Designing an antibody Fv against the Tol-pal system-associated acyl-CoA thioesterase

A methionine at the end of a helix offered the starting antibody two things to hold: a flexible nonpolar side chain and a backbone available for hydrogen bonding. It belonged to the target, the Tol-pal system-associated acyl-CoA thioesterase of Pseudomonadota. Every structure and binding outcome described here was computed, not measured.

Target sequence: MLEYKLPIRVYIEDTDAGGIVYYVNYLKYFERARTELIRSMGVDKTAVMEDGSVFVVTSASIDYLLPARLDDEIVARATVIDAGGASIVFEQAVSRGDEILARGKVTAALTDGQTGRPKRMPVALRSALKAAVNSSEVTDDR

Starting Fv: VH: QVQLQESGPGLVKPSQTLSLTCSFSGFSSSISARGAGWIRQPSGKGLEWLAHILVLGGKKYNPSLKSRLTISKDTSKNQVSLKITSVTAADTAVYFCAHVRPGQPGLDYWGQGTLVTVSS VL: DIQMTQSTSSLSASVGDRVTITCRASQSIGIFLNWYQQKPGKAVKLLIYYADDLQSGVPSRFSGSGSGTDYTLTISSLQQEDFATYFCQQDYNQLFTFGQGTKLEIK

Folding the sequences together gives this model.
């Protein structure tokens, strides 16, 4: 599977009085990684698609394993592990070197930006996400 | 097996437009789900990136050459094309196409290259 | 534009040697550094991406390191098939640039 990596420096604004990253900020790091993954696939506008469609997070889970601290150099990671007709499932992590600091899953759905109703992904987008899910280049199916 | 194959004119006269085509085969999905790029190498010199088109259609061009370059996909033919206008002898090189991965860096598959000579 | 410099254009080595090839970026590019191998008559191969991630199918004797502006490709025990030209390439801003290449020759 293909994994997008986003290097991040932890700034003081991300930390609490104890000098560690507030737990909610890991979700912001996850979001930045997903945004850059989609941008790297050739989308000029990542939050709002050209036709006004938006991706909305419908569920997120995260396990906090080790703390990130002020001035840490961390990597936010995003991998597309499933892509349905209207939804994408991401497996995500934050790491510092070889250590996993947090890990989780995020489900996002494509919606109409005006009505909020679910929309089917365009064929080109769904095909691209499916290609990212399966890094095998052989037509041996699964 | 995955293969990319460049096709080009071999010889082009100065001031003409150079047209190149890259054909994709052996991928589990068509070029509509794939990105591609073009790189050239003059004899005895290094690699110079020219352009790429990403899986969702975004295009990028080498800024020093941007006014002369056009990259496009033809999904019906499973091909990516590059045009270079107003060629000079400085455009003589081996031209490679390469696969641009969705959401990950690195050009993981390259063609063998095709030589284009610009000469009067 | 981000310039990539490989200061050594050619080096000679023997089978079994440990070889390092260096690459410098004109500005910080973080982990967005790839390495390629080129042999005459063969398709170019991706070796390393994200500065130190080994591409599938590449032997474990190849490794990458570095961040910021200074990067190295290391071959821990040189094999006969490793004689080739090696290029670094930045992917920081989706405007790729390559180093000039380092040709590794048999001694």
């Amino acid at each position: 599977m293909l994994e997008y990596k986003l290097p991040i420096r932890v700034y003081i604004e991300d930390t609490d009085a104890g000098g560690i990253v507030y737990y909610v900020n890991y979700l912001k790091y996850f979001e930045r990684a997903r945004t850059e993954l989609i941008r790297s696939m050739g989308v000029d506008k990542t939050a709002v698609m050209e036709d006004g469609s938006v991706f909305v997070v419908t569920s997120a889970s995260i396990d906090y394993l080790l703390p990130a601290r002020l001035d840490d150099e961390i990597v936010a990671r995003a991998t597309v592990i499933d892509a349905g007709g209207a939804s994408i499932v991401f497996e995500q992590a934050v790491s510092r070197g070889d250590e996993i600091l947090a890990r989780g899953k995020v489900t996002a759905a494509l919606t109409d930006g005006q009505t909020g109703r679910p929309k089917r992904m365009p064929v080109a987008l769904r095909s691209a996400l499916k290609a990212a899910v399966n890094s095998s280049e052989v037509t041996d199916d699964r | 097996q995955v293969q990319l194959q460049e096709s080009g004119p071999g010889l082009v006269k100065p001031s003409q437009t150079l047209s190149l085509t890259c054909s994709f085969s052996g991928f589990s999905s068509s070029i509509s789900a794939r990105g591609a790029g073009w790189i050239r190498q003059p004899s005895g010199k290094g690699l110079e990136w020219l352009a790429h088109i990403l899986v969702l259609g975004g295009k990028k061009y080498n800024p020093s050459l941007k006014s002369r370059l056009t990259i496009s996909k033809d999904t019906s033919k499973n091909q990516v094309s590059l045009k270079i206008t107003s060629v000079t002898a400085a455009d003589t090189a081996v031209y490679f196409c390469a696969h641009v991965r969705p959401g990950q860096p690195g050009l993981d598959y390259w063609g063998q290259g095709t030589l284009v000579t610009v000469s009067s | 534009d981000i310039q990539m410099t490989q200061s050594t254009s050619s080096l000679s080595a023997s089978v079994g040697d440990r070889v390092t090839i260096t690459c410098r970026a004109s500005q910080s590019i973080g982990i967005f550094l790839n390495w390629y191998q080129q042999k005459p008559g063969k398709a170019v191969k991706l070796l390393i991406y994200y500065a130190d991630d080994l591409q599938s199918g590449v032997p474990s004797r190849f490794s990458g390191s570095g961040s910021g502006t200074d990067y190295t490709l290391t071959i821990s025990s040189l094999q006969q098939e490793d004689f080739a030209t090696y290029f670094c390439q930045q992917d920081y801003n989706q405007l790729f640039t390559f180093g000039q290449g380092t040709k590794l020759e048999i001694k």

Residues are numbered sequentially along each chain, not by an antibody scheme. In the starting model, heavy-chain L54, V55, L56 and G58 of CDR-H2 gathered around that methionine, target M41, and the loop following it. Heavy-chain R34 formed a salt bridge with target E137, while light-chain I31, F32, Y50 and D53 met the target's N-terminal strand. Each candidate was built from, and compared with, the best design so far, called the incumbent.

1. Heavy-chain P102S and Q104N brought a predicted gain in complex formation, and the candidate became the incumbent. Both original CDR-H3 residues had rested on target L2. Now S102 lay against target M41, N104 made a backbone-to-backbone hydrogen bond with target E3, and the backbone of heavy-chain G103 bonded to target S40. Light-chain Y50 lost its bond to E3. Removing proline's ring may have let the loop settle differently, but neither change was tested alone.

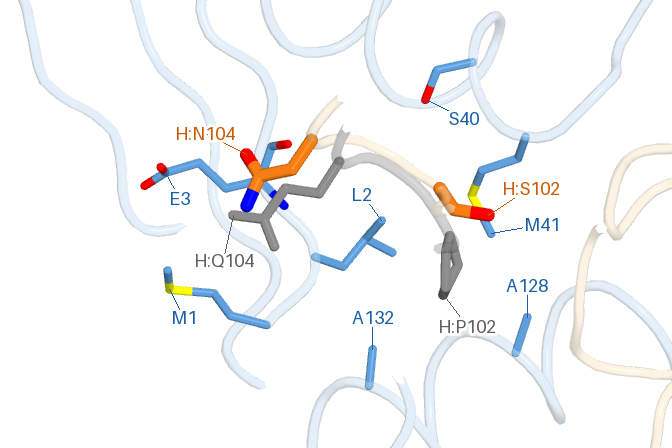
Heavy-chain P102S and Q104N near target L2, E3, S40 and M41, with old side chains gray, new ones orange and target residues blue. Here and below, any dashes link polar atoms that lie close in one sampled model; some don't hold up in repeat predictions, and the text doesn't count them.

2. The variant with heavy-chain P105L and light-chain L95T was predicted to bind better and replaced the incumbent. In CDR-H3, P105 had made no steady contact, and leucine only grazed target M1 and E3. Position 95 in CDR-L3 had no lasting contact in either form. Light-chain Q94 gained a hydrogen bond to the backbone of target R39, while heavy-chain N104 lost its bond with E3. The benefit may have been indirect, arising from loop shape.

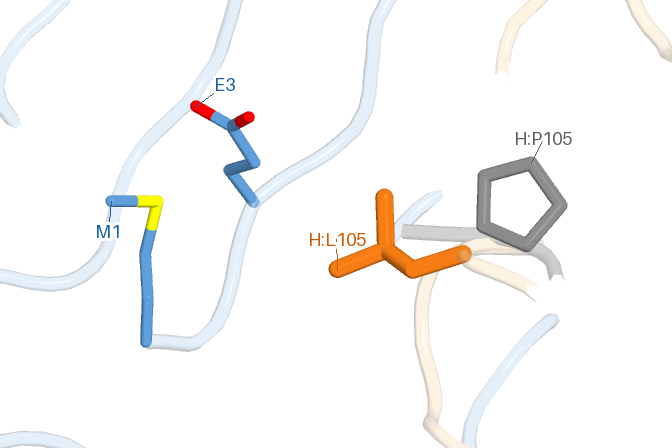
Heavy-chain P105L beside target M1 and E3.

3. For modelled binding, heavy-chain V55A with D108G was neutral, so the incumbent stayed. Alanine gave up valine's packing against target M41 and A128 but preserved the backbone hydrogen bond with M41. Position 108 in CDR-H3 had no steady contact before or after. The backbone at position 55 therefore seemed to matter more than the side chain.

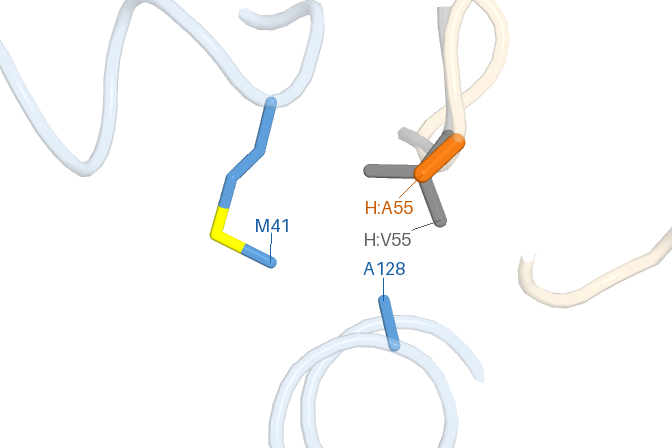
Heavy-chain V55A with target M41 and A128.

4. Heavy-chain R34Y and L105Y made no appreciable difference to predicted complex formation and were not kept. Position 34 in CDR-H1 exchanged its salt bridge with target E137 for packing on A131, and Y105 leaned on target S40. The pose shifted: light-chain Y50 regained its bond to target E3, but light-chain Q94 lost its bond to R39 and heavy-chain V55 its packing on M41. Gains and losses may have cancelled.

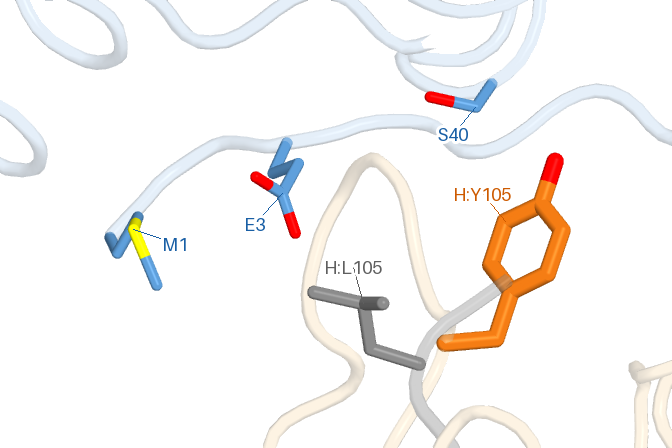
Heavy-chain L105Y with target M1, E3 and S40.

5. The heavy-chain L54I and L56H variant was predicted to bind far worse and was dropped. In the incumbent, L54 covered target M41 and G42, while L56 nestled among M41, G42, V43, A124 and L125. The candidate could not be placed reliably, so its contacts were unknown. Isoleucine branches closer to the backbone than leucine, and histidine is more polar; either might have suited this largely nonpolar patch poorly.

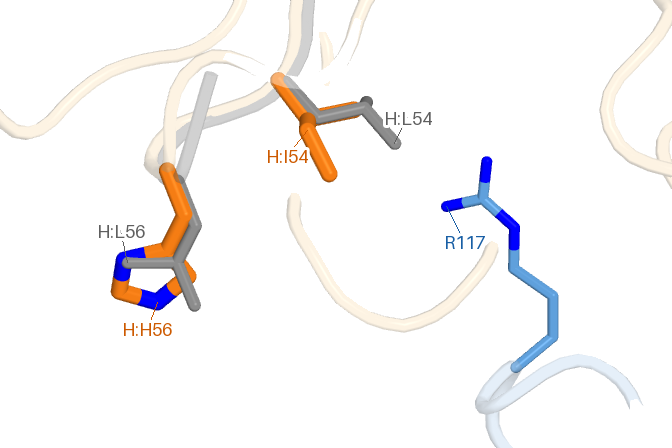
Heavy-chain L56H and L54I, with the old binder laid onto the new pose and target R117 drawn.

6. For predicted binding, heavy-chain L56P with S102T was severely detrimental, and both were discarded. No trustworthy pose emerged. Besides its packing, L56 had shared a backbone hydrogen bond with target M41, the residue S102 also touched. Proline lacks an amide hydrogen and restricts the backbone, making it the likelier cause, although threonine's part could not be separated.

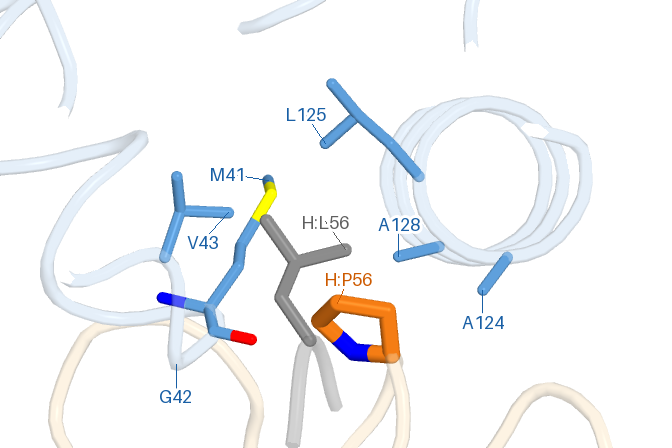
Heavy-chain L56P among target M41, G42, V43, A124 and L125.

7. Heavy-chain V55I and L105R left predicted complex formation about the same, and the incumbent stood. I55 retained the backbone bond and packing with target M41, though not the contact with A128. Unlike the loosely placed leucine, R105 bonded to the backbone of target M1, packed against E3 and formed a salt bridge with E137. However, heavy-chain A33 and L56 lost contact with target S127 and A124, respectively. New polar contacts did not guarantee a net improvement.

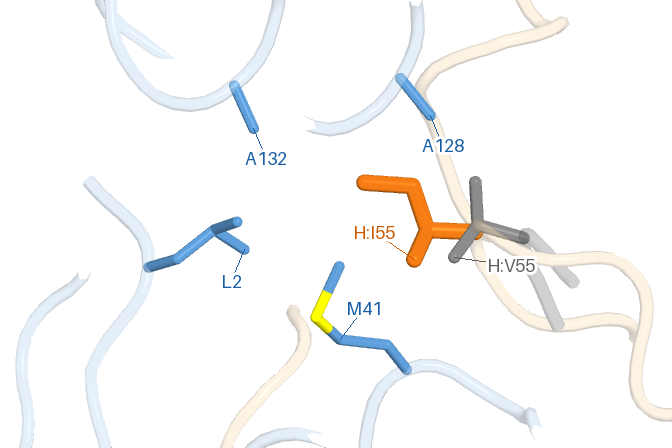
Heavy-chain V55I with target L2, M41, A128 and A132.

8. The heavy-chain L54G and P105-restoring L105P variant was dropped, with far worse binding predicted. Its position on the target was uncertain. Glycine removed the side chain that had covered target M41 and G42, and probably loosened CDR-H2. Since proline at 105 had been compatible with the starting interface, suspicion fell mainly on position 54.

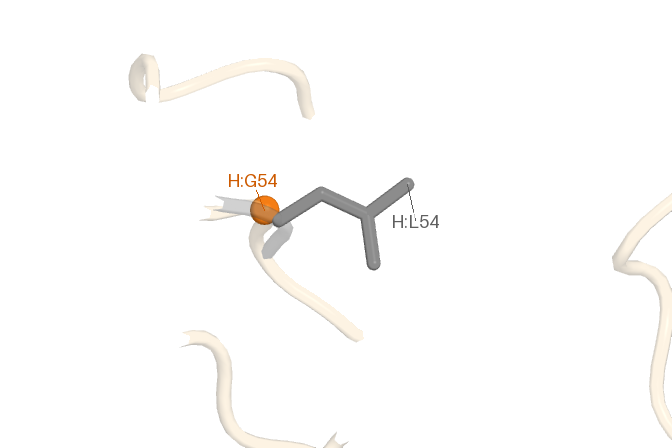
Heavy-chain L54G, with the old binder laid onto the new pose and no target residue near enough to draw.

9. For computed binding, heavy-chain S102W with light-chain F32L was detrimental, and neither was retained. Tryptophan reached beyond target M41 to L37 and A132. In CDR-L1, however, leucine abandoned phenylalanine's packing on target Y4 and P7 and merely brushed K5. Other contacts appeared, including a hydrogen bond from heavy-chain N104 to target Y4, while heavy-chain A33 left S127. The missing light-chain ring, or the bulk at 102, may have outweighed the additions.

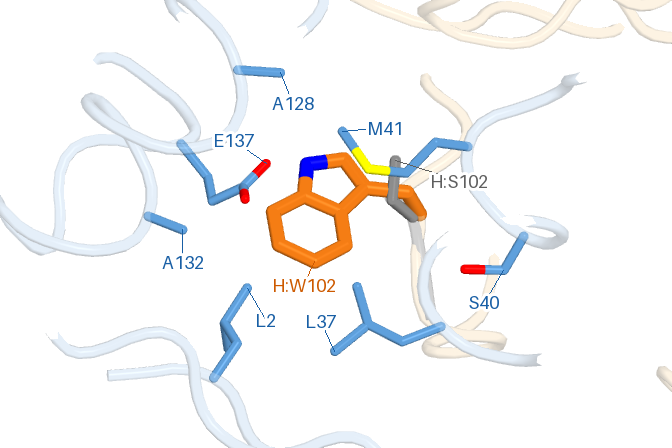
Heavy-chain S102W near target L37, S40, M41 and A132.

10. Light-chain Y50F and Q94H caused a large predicted loss in complex formation and were rejected. Y50 in CDR-L2 had packed on target K5 and bonded to its backbone, and Q94 in CDR-L3 had bonded to the backbone of target R39. Phenylalanine lacks the hydroxyl, and histidine places its polar atoms differently from glutamine. Both bonds were thus at risk, but there was no dependable pose to examine.

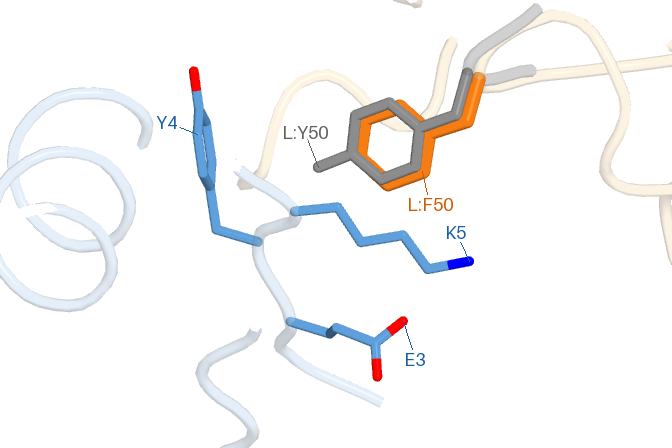
Light-chain Y50F beside target E3, Y4 and K5.

11. The heavy-chain L54N and N104Q variant was expected to bind far worse and was set aside. The model settled on no convincing arrangement. N104 had only skimmed target Y4 and S40, and glutamine was the starting residue there. The more plausible cause was the small polar amide replacing leucine over target M41 and G42.

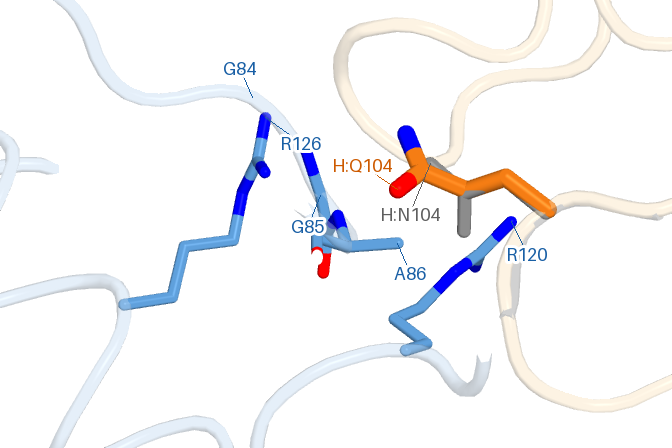
Heavy-chain N104Q, with the old binder laid onto the new pose near target G84, G85, A86, R120 and R126.

12. For predicted binding, heavy-chain R34Y with L54Q was detrimental, and the incumbent remained. Y34 lost the salt bridge with target E137 and found no steady partner. Q54 still covered target M41 and G42 and added a bond to the backbone of S40. Yet heavy-chain V55 and G58 lost their backbone bonds to M41 and G42, and light-chain Q94 its bond to R39. As R34Y had appeared in a neutral candidate, glutamine seemed the likelier source of the disturbance.

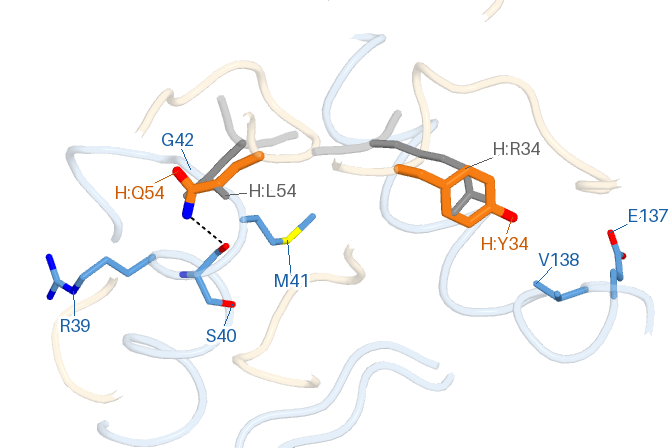
Heavy-chain L54Q and R34Y with target S40, M41, G42 and E137.

13. Heavy-chain S32I and light-chain F32W produced a predicted loss in complex formation and were not carried forward. Isoleucine in CDR-H1 firmed up serine's faint contact with target A124, and tryptophan lay on target Y4 and P7 as phenylalanine had. Light-chain Q94 lost its bond to target R39, but the contacts otherwise did little to explain the decline.

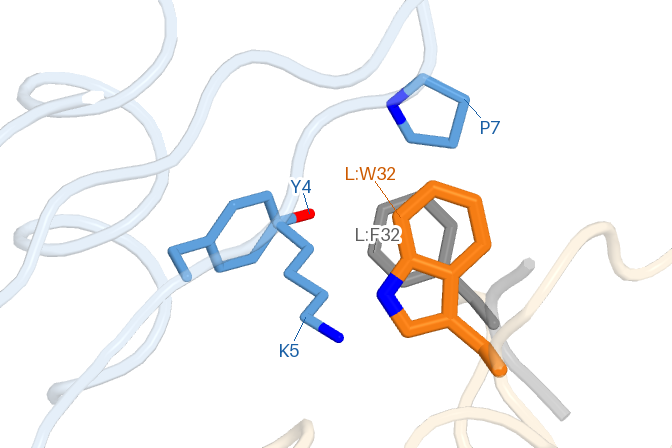
Light-chain F32W with target Y4, K5 and P7.

14. The variant with heavy-chain L54D and light-chain F32L was discarded, its predicted binding far worse. No reliable placement was found. Aspartate put a charge where leucine had covered target M41 and G42, and burying an unpaired charge is costly. The ring against target Y4 and P7 was also removed, so both regions may have suffered.

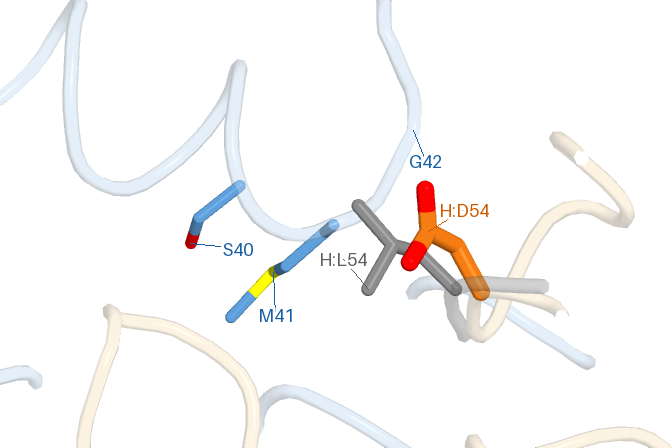
Heavy-chain L54D near target S40, M41 and G42.

15. For modelled binding, heavy-chain L54N with S102A was strongly detrimental, leaving the incumbent in place. Both replaced residues had touched target M41, and the new pose was too uncertain to interpret. L54N had now accompanied a large loss with two different partners, which strengthened the inference against it without clearing S102A.

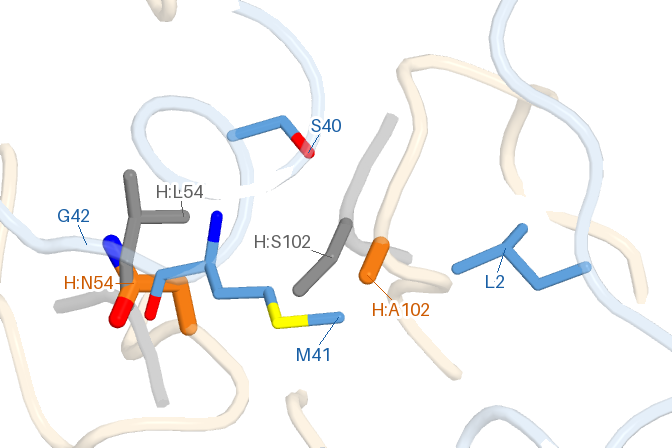
Heavy-chain S102A and L54N with target L2, S40, M41 and G42.

16. Heavy-chain I31V and L107I yielded a predicted gain in complex formation, making this candidate the incumbent. Neither position 31 in CDR-H1 nor 107 in CDR-H3 steadily touched the target before or after, and heavy-chain L56 lost its contact with target A124. The contacts did not explain the gain, although such conservative changes might adjust packing within the antibody.

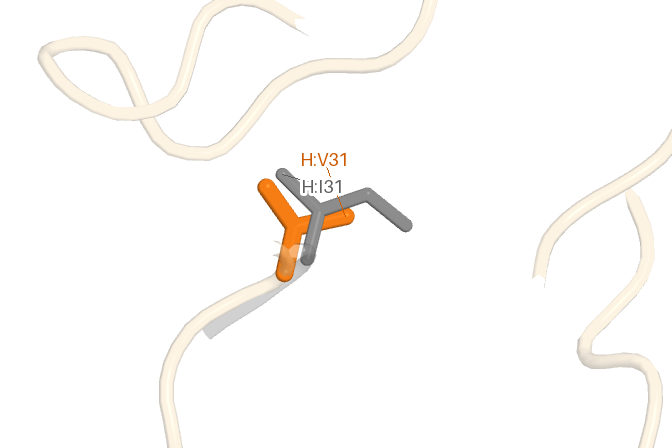
Heavy-chain I31V, with no target residue near enough to draw.

Candidate 16 was the best design overall, with a confidently modelled interface and far better predicted binding than the start. It carried heavy-chain I31V, P102S, Q104N, P105L and L107I, together with light-chain L95T.

Final Fv: VH: QVQLQESGPGLVKPSQTLSLTCSFSGFSSSVSARGAGWIRQPSGKGLEWLAHILVLGGKKYNPSLKSRLTISKDTSKNQVSLKITSVTAADTAVYFCAHVRSGNLGIDYWGQGTLVTVSS VL: DIQMTQSTSSLSASVGDRVTITCRASQSIGIFLNWYQQKPGKAVKLLIYYADDLQSGVPSRFSGSGSGTDYTLTISSLQQEDFATYFCQQDYNQTFTFGQGTKLEIK

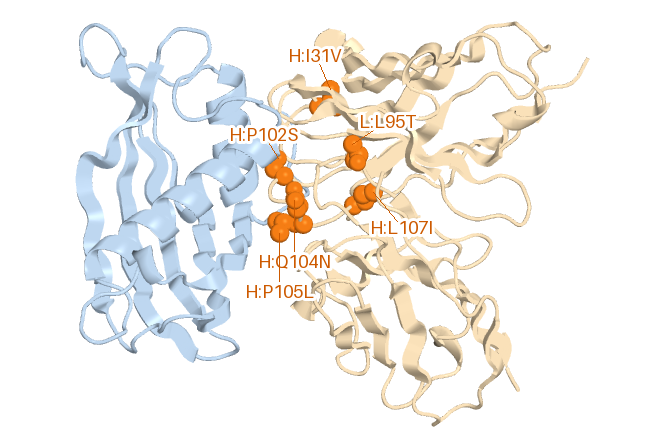
The whole final complex, with the target pale blue, the binder pale orange and side chains that differ from the start as orange spheres.

The predictions favored a binder that held target M41 and its neighbors with leucines at heavy-chain 54 and 56, supported by backbone hydrogen bonds from heavy-chain 55, 56 and 58. In CDR-H3 they favored serine at 102 against M41, paired with asparagine at 104 against target Y4. Along the target's N-terminal strand, the preferred light chain presented a phenyl ring at 32, a hydrogen-bonding tyrosine at 50 and an acidic D53 opposite target K5. Heavy-chain 55 accepted smaller or larger aliphatic side chains, and 105 accepted leucine, tyrosine or arginine.

Because changes always came in pairs, these individual preferences remained inferences. The clearest thing to avoid was replacing either CDR-H2 leucine, since every candidate that did so was predicted to bind worse, usually far worse. The predictions also discouraged resizing light-chain F32, changing light-chain Y50 and Q94 together, and adding contacts at the expense of the backbone bonds around target M41 and G42.